The target was a HAD family hydrolase from Micrococcaceae: MTKNEPLSDARNGGGPMKPVILLDIDGVLNPSVCPGSGGDRPVLLLSHAKRALVRRLARSGKIAWVSTWPADMVAGLEAQLGLDTEPLRVTMVFRPADADVPTPKLTSVKRWLYRMGATDESDWDSVVWVDDVLGPDARTWAGEHDQPVHMEQPDPASGLTEGHVAGVEAFVAGKGR

The starting design was a 69-residue minibinder: MTKKELVYKFWKILEEINKDYPYYPISGKEERNKIYNSLIKLRKEVKKAGNMDDFFIEWLDEIIEMYEQ

The predicted pose of the binder on its target:
Amino acid sequence: MTKNEPLSDARNGGGPMKPVILLDIDGVLNPSVCPGSGGDRPVLLLSHAKRALVRRLARSGKIAWVSTWPADMVAGLEAQLGLDTEPLRVTMVFRPADADVPTPKLTSVKRWLYRMGATDESDWDSVVWVDDVLGPDARTWAGEHDQPVHMEQPDPASGLTEGHVAGVEAFVAGKGR
Amino acid sequence: MTKKELVYKFWKILEEINKDYPYYPISGKEERNKIYNSLIKLRKEVKKAGNMDDFFIEWLDEIIEMYEQ
Repeated sequence: MTKNEPLSDARNGGGPMKPVILLDIDGVLNPSVCPGSGGDRPVLLLSHAKRALVRRLARSGKIAWVSTWPADMVAGLEAQLGLDTEPLRVTMVFRPADADVPTPKLTSVKRWLYRMGATDESDWDSVVWVDDVLGPDARTWAGEHDQPVHMEQPDPASGLTEGHVAGVEAFVAGKGR
Repeated sequence: MTKKELVYKFWKILEEINKDYPYYPISGKEERNKIYNSLIKLRKEVKKAGNMDDFFIEWLDEIIEMYEQ
């Protein structure tokens, strides 16, 4: 008899691990860009409604930003959220070919997930991706990925809604199927 | 060298690239050459180790190609 899979205490008592939640900013959170603060760099301001929604997502899983915003602007956004754990950040490295595909971020996401797994930094067994740009290529990838992938695609005009967050919460609850 | 160590080395180079430019970076010839040399050195280590999958190798080769110019 082989000892193949040690289980964590959390799995024994609480079921499956929480997902990583790949979370875009533009078209999803739609922060205001304010130029007046200090005259140095613009700041991102989240509405109260969006802050509440992001806090709910953070209770459902590990947030990883999928954004091209500079790190200091994203840090300013994080300061408004008061999350218990520091979000991760997907490393974005765009190739020229990415301009010609339906989901330009897809290759960066795939590579980041590969790295996190290969370096033993992934604390998740499923993926949620919340982004206003999720084309057929991303959906095909989601069906091929080794872990379950759940997608929510807000309308970029209104961004993240309670309905999208409820969909993520239902996915997390349903992983016990 | 282990798969984990090689992936971590590559990731450190990508962090340096991403720090300044999330797309096609680099205005400085000296900085560009330094990154290229690091990538080439890593590619030699990957070949010597012989333990990396096609996904990693294709990824590394794409980044090298971006810096050849």

The site spanned target residues T91 to P96, mostly loop, and a largely helical stretch from T107 to E121 that presents K110, R111, Y114 and R115. The binder faced it with helices 1 and 3 and nearby loops. All structures and binding effects described here were computed, not measured. Each mutant was made from the best design so far and compared with it.

The first mutation, E62M, replaced a helix 3 glutamate that formed salt bridges with target R95 and R111. Predicted affinity decreased sharply. Methionine still lay against R95 but made neither bridge, suggesting that these arginines need a negative partner.

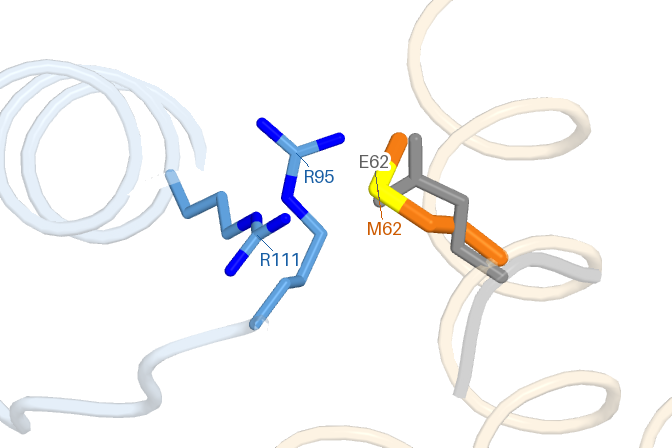
E62M is shown with target R95 and R111, with the old side chain in gray, the new one in orange and target residues in blue. In every panel, a dashed line is a polar contact in that particular model; the description keeps to bonds found in a majority of the models.

F56L altered a helix 3 phenylalanine resting against target Y114. The calculation disfavored it. Leucine kept the contact, but probably matched the tyrosine ring less well than another aromatic ring did.

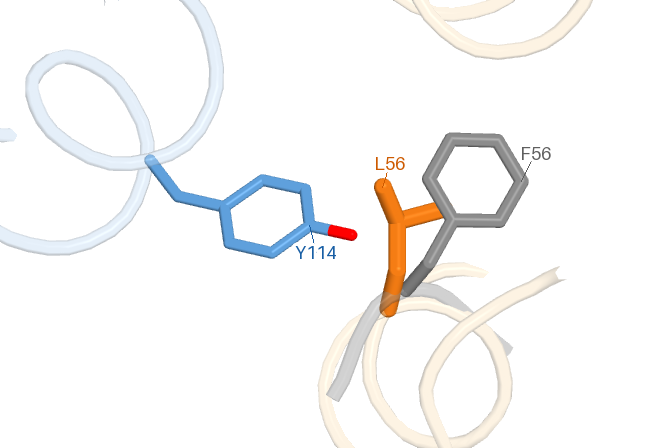
F56L is shown beside target Y114.

In helix 1, W11D replaced a tryptophan lying against target R115. This mutant was expected to be a weaker binder. Aspartate formed a salt bridge with R115, while binder W59 gained contacts with target R95 and T107, and binder E62 lost its bridge to R111. The new charge pair apparently could not make up for the broad indole surface.

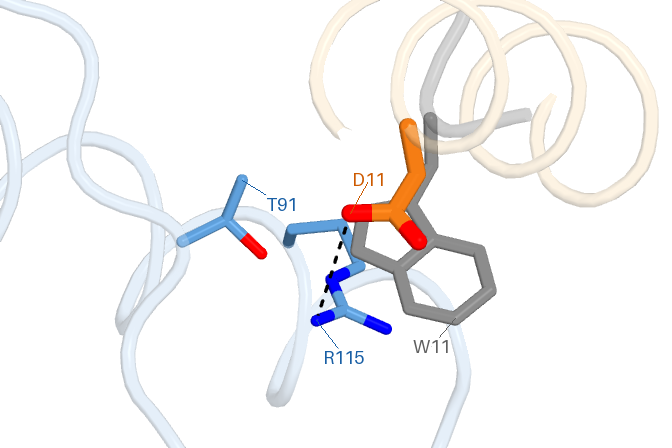
W11D is shown near target T91 and R115.

E62D shortened the glutamate that bridged target R95 and R111. Predicted affinity was essentially unchanged. Aspartate retained only the R95 bridge, which, considered alongside E62M, suggested that this charge pair was sufficient.

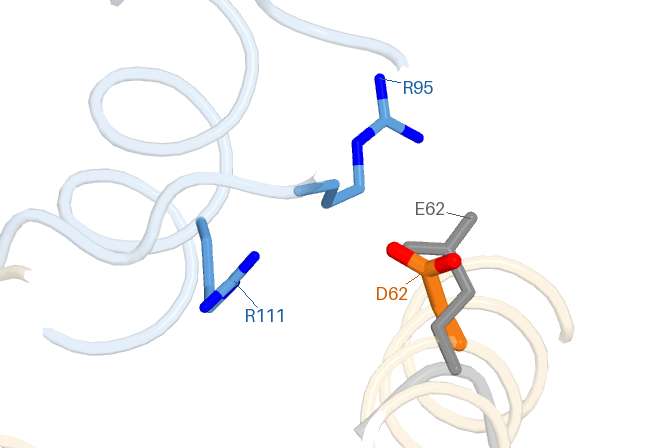
E62D is shown with target R95 and R111.

Y23R replaced a loop tyrosine in contact with target F94. The calculation showed no clear preference, and Y23 was retained. Arginine only grazed F94, so the original contact probably contributed little.

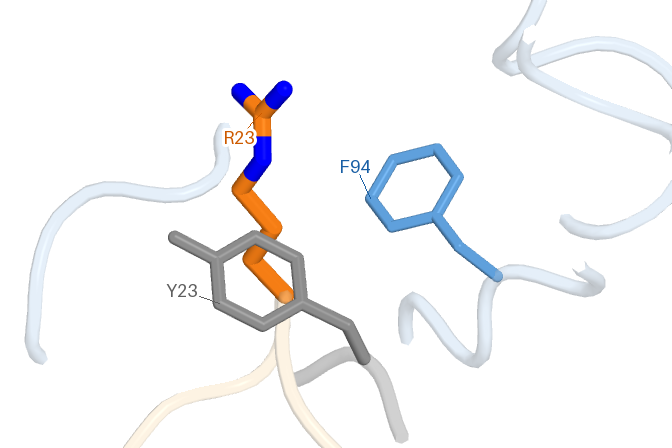
Y23R is shown next to target F94.

W59F reduced the size of a helix 3 aromatic that lay against target R111 and Y114. The mutant came out ahead in the prediction and became the best design so far. Phenylalanine kept the R111 contact, and binder W11 gained a hydrogen bond to target T91. The smaller ring may have let the helices settle more closely against the site.

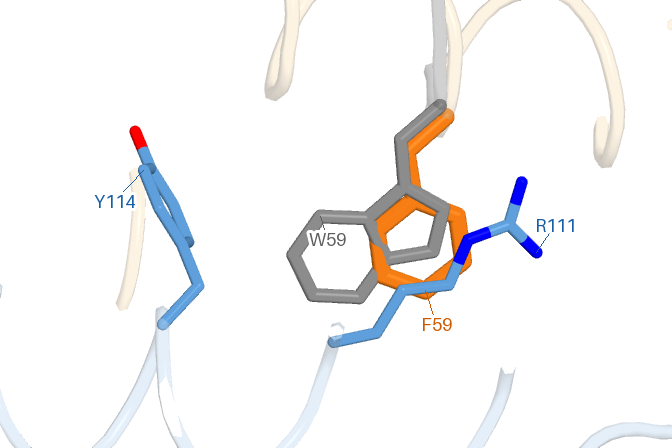
W59F is shown with target R111 and Y114.

With F59 in place, Y8N replaced a helix 1 tyrosine that touched target T119 and hydrogen-bonded to E121. The mutation was computed to be roughly neutral and was not kept. Asparagine only brushed target R115, T119 and E121, while binder N18 gained a hydrogen bond to the backbone of target M92. The tyrosine's contacts were apparently dispensable or compensated.

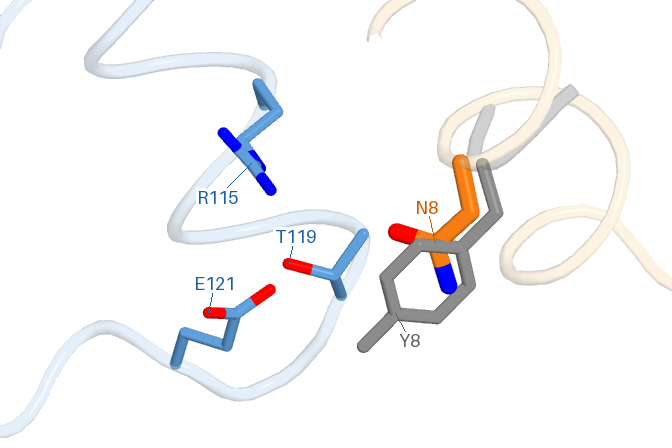
Y8N is shown near target R115, T119 and E121.

D53N neutralized a loop aspartate that touched target Y114 and hydrogen-bonded to it. It was strongly disfavored by the calculation. Asparagine lost the bond and made only marginal contact, probably because an amide accepts a hydrogen bond from a tyrosine hydroxyl less strongly than a carboxylate does.

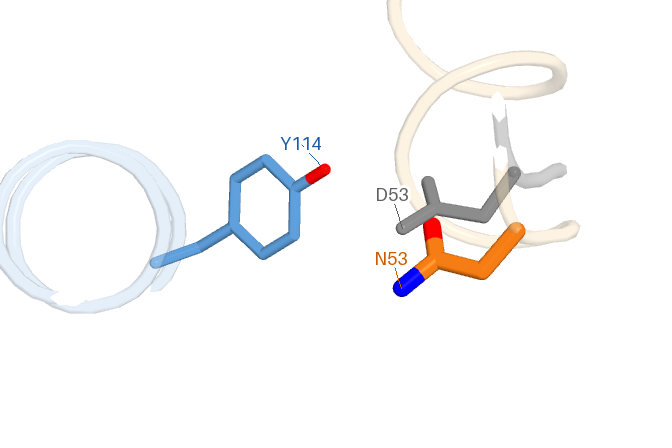
D53N is shown beside target Y114.

W11D was then tested in the F59 design, where the tryptophan hydrogen-bonded to target T91 and lay against T91, R111, W112 and R115. The mutant fell far behind in the prediction. Its position on the target could not be modelled reliably, leaving its contacts unknown. The penalty exceeded the earlier one, consistent with W11 having become more central to the interface.

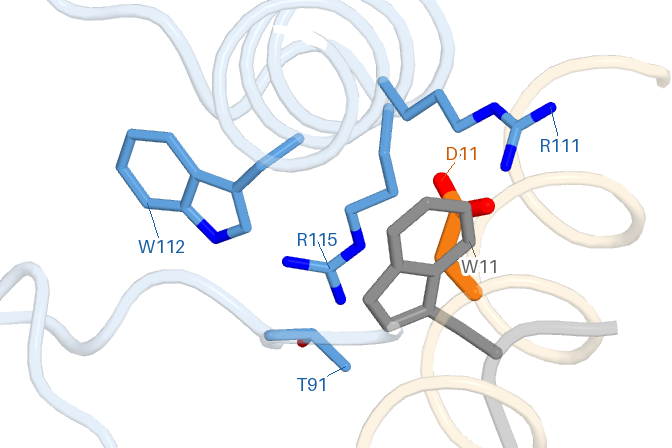
W11D, laid onto the earlier design's pose, is shown with target T91, R111, W112 and R115.

Y21I changed a loop residue with no persistent target contact. Predicted affinity stayed about level, and the mutation was not adopted. Isoleucine made no lasting contact either, as expected for a position outside the interface.

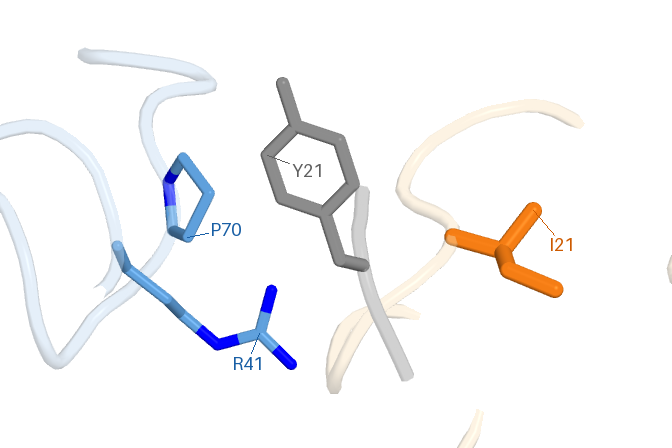
Y21I is shown with target R41 and P70.

M66I replaced a helix 3 methionine lying against target R95. Predicted affinity increased, and the mutant, carrying both F59 and I66, became the best design so far. Isoleucine kept the R95 contact. Binder F10 now reached target R111, I17 reached target V93, and N18 hydrogen-bonded to the target M92 backbone. The contacts of binder V7 with target A118, and of binder F55 and E62 with R111, were lost. The more rigid, branched side chain may have shifted the binder so that helix 1 fitted better.

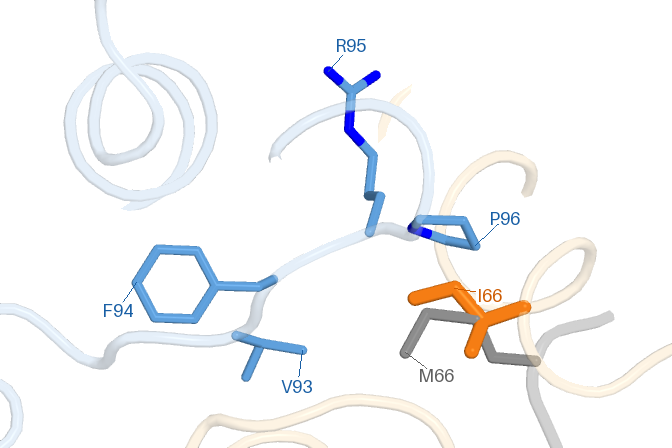
M66I is shown with target V93, F94, R95 and P96.

I63E introduced a charge at a helix 3 isoleucine that only grazed target V93 and R111. The mutant was expected to be a much weaker binder. Glutamate formed a salt bridge with target R95, and binder E62 regained its bridge to R111, but binder F10, I17 and Y24 lost their contacts with target R111, V93 and P96, respectively. The isoleucine probably supported a nonpolar arrangement worth more than the added charge pairs.

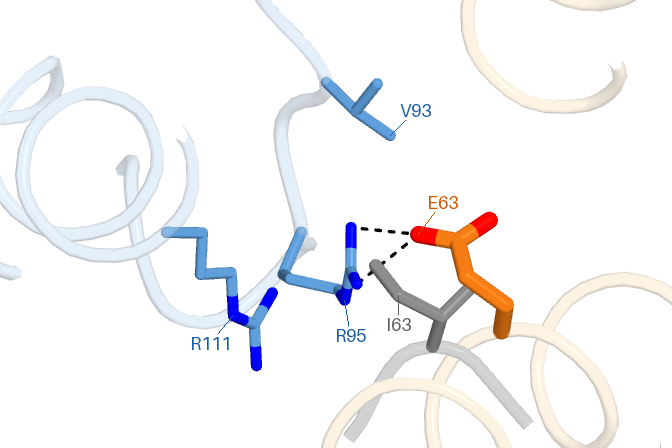
I63E is shown near target V93, R95 and R111.

F10Q replaced the helix 1 phenylalanine resting on target R111. The mutation was computed to be highly unfavorable. Glutamine scarcely reached R111, and although binder V7 and F55 gained contacts, the hydrogen bonds from binder Y8 to target E121 and from W11 to T91 disappeared. The ring may both cover the arginine and hold helix 1 in position.

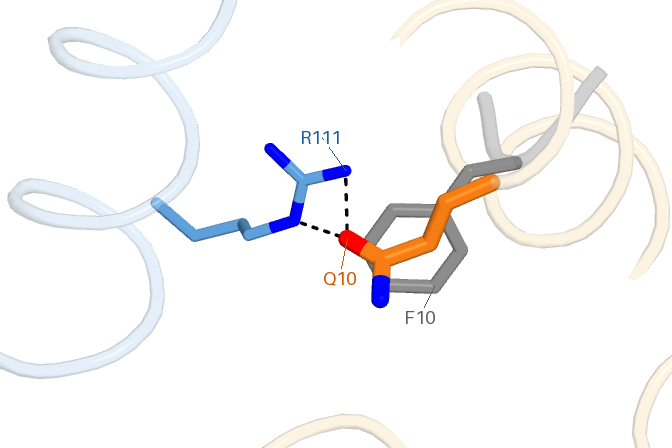
F10Q is shown beside target R111.

M52E altered a loop methionine with only slight contact to target Y114. Predicted affinity dropped steeply. Glutamate had no stable target contact, binder K4 no longer lay against target D120, and binder V7 regained A118. These small shifts did not explain the result, although an extra negative charge might disturb the loop carrying D53.

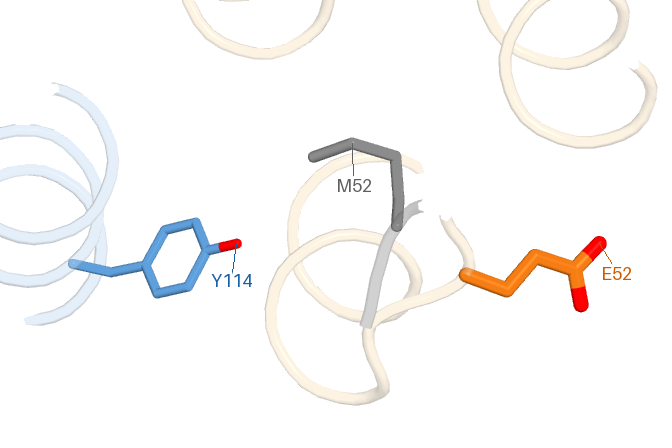
M52E is shown near target Y114.

F59Y added a hydroxyl to the ring that, in the best design so far, touched target K110, R111 and Y114. The calculation strongly disfavored this mutant. Tyrosine retained only R111, and binder F10 lost its contact with that arginine, while binder I66 gained one with target P96. Since phenylalanine also surpassed tryptophan, the position appeared to suit a compact ring without a polar group.

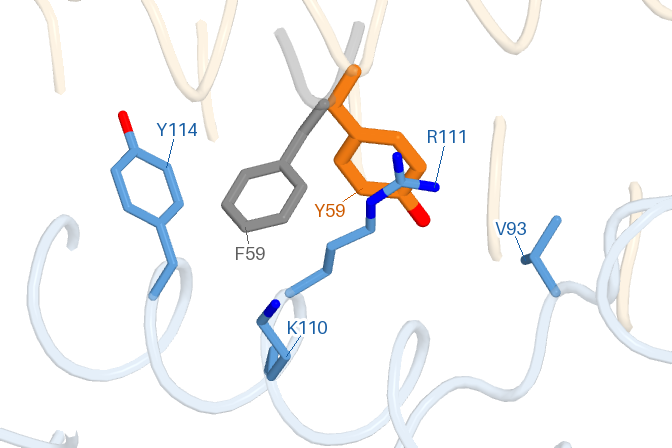
F59Y is shown with target V93, K110, R111 and Y114.

I17M replaced the helix 1 isoleucine lying against target V93. It came out far behind in the prediction. Methionine hardly touched V93, and binder F10 and F59 lost contact with target R111 and K110, respectively, while several contacts lost with M66I returned. The flexible chain probably fitted the valine less snugly than the branched one.

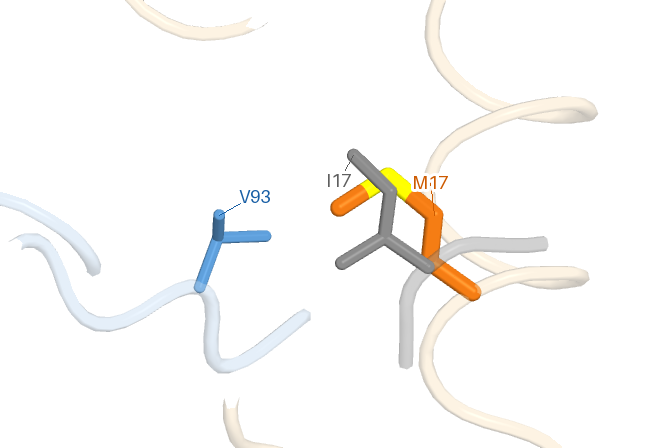
I17M is shown beside target V93.

F10G removed the helix 1 side chain that covered target R111. Predicted affinity decreased greatly. Glycine made no sustained contact, and binder Y24 and F59 lost target P96 and K110, respectively, despite gains at V7 and F55. Glycine may also destabilize the helix, but the similar result with glutamine pointed to loss of the ring as a shared cause.

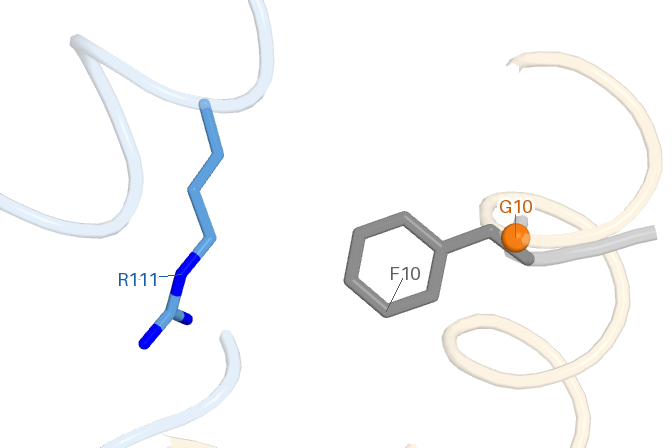
F10G is shown near target R111.

The best design overall carried W59F and M66I. It had a confidently modelled interface and was expected to be a much stronger binder than the starting design.

Its sequence was: MTKKELVYKFWKILEEINKDYPYYPISGKEERNKIYNSLIKLRKEVKKAGNMDDFFIEFLDEIIEIYEQ

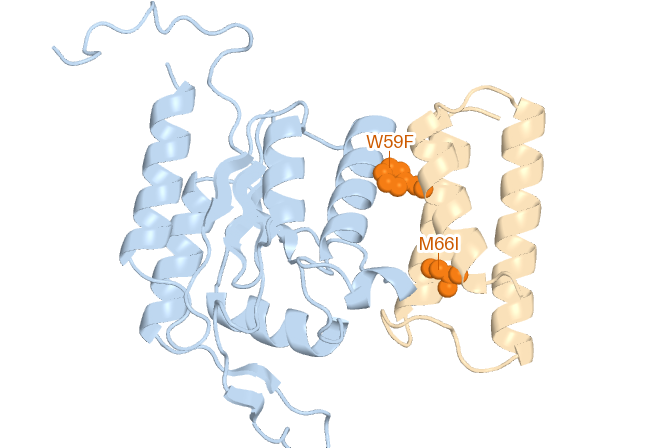
The final complex is shown with the target in pale blue, the binder in pale orange and the side chains that differ from the start as orange spheres.

For this target, the predictions favored aromatic coverage of the helical stretch: binder F10 against target R111, W11 against T91, R111, W112 and R115, F56 against Y114, and F59, rather than tryptophan or tyrosine, against K110, R111 and Y114. They favored isoleucine over methionine at binder positions 17 and 66, facing target V93 and R95. Negative charge was preferred at binder D53, which hydrogen-bonded to target Y114, and at position 62, where either glutamate or aspartate paired with R95. Binder positions 8, 21 and 23 tolerated the substitutions tested. The calculations argued against neutralizing positions 53 and 62, and against placing acids at W11, M52 or I63, even where a new salt bridge formed with a target arginine.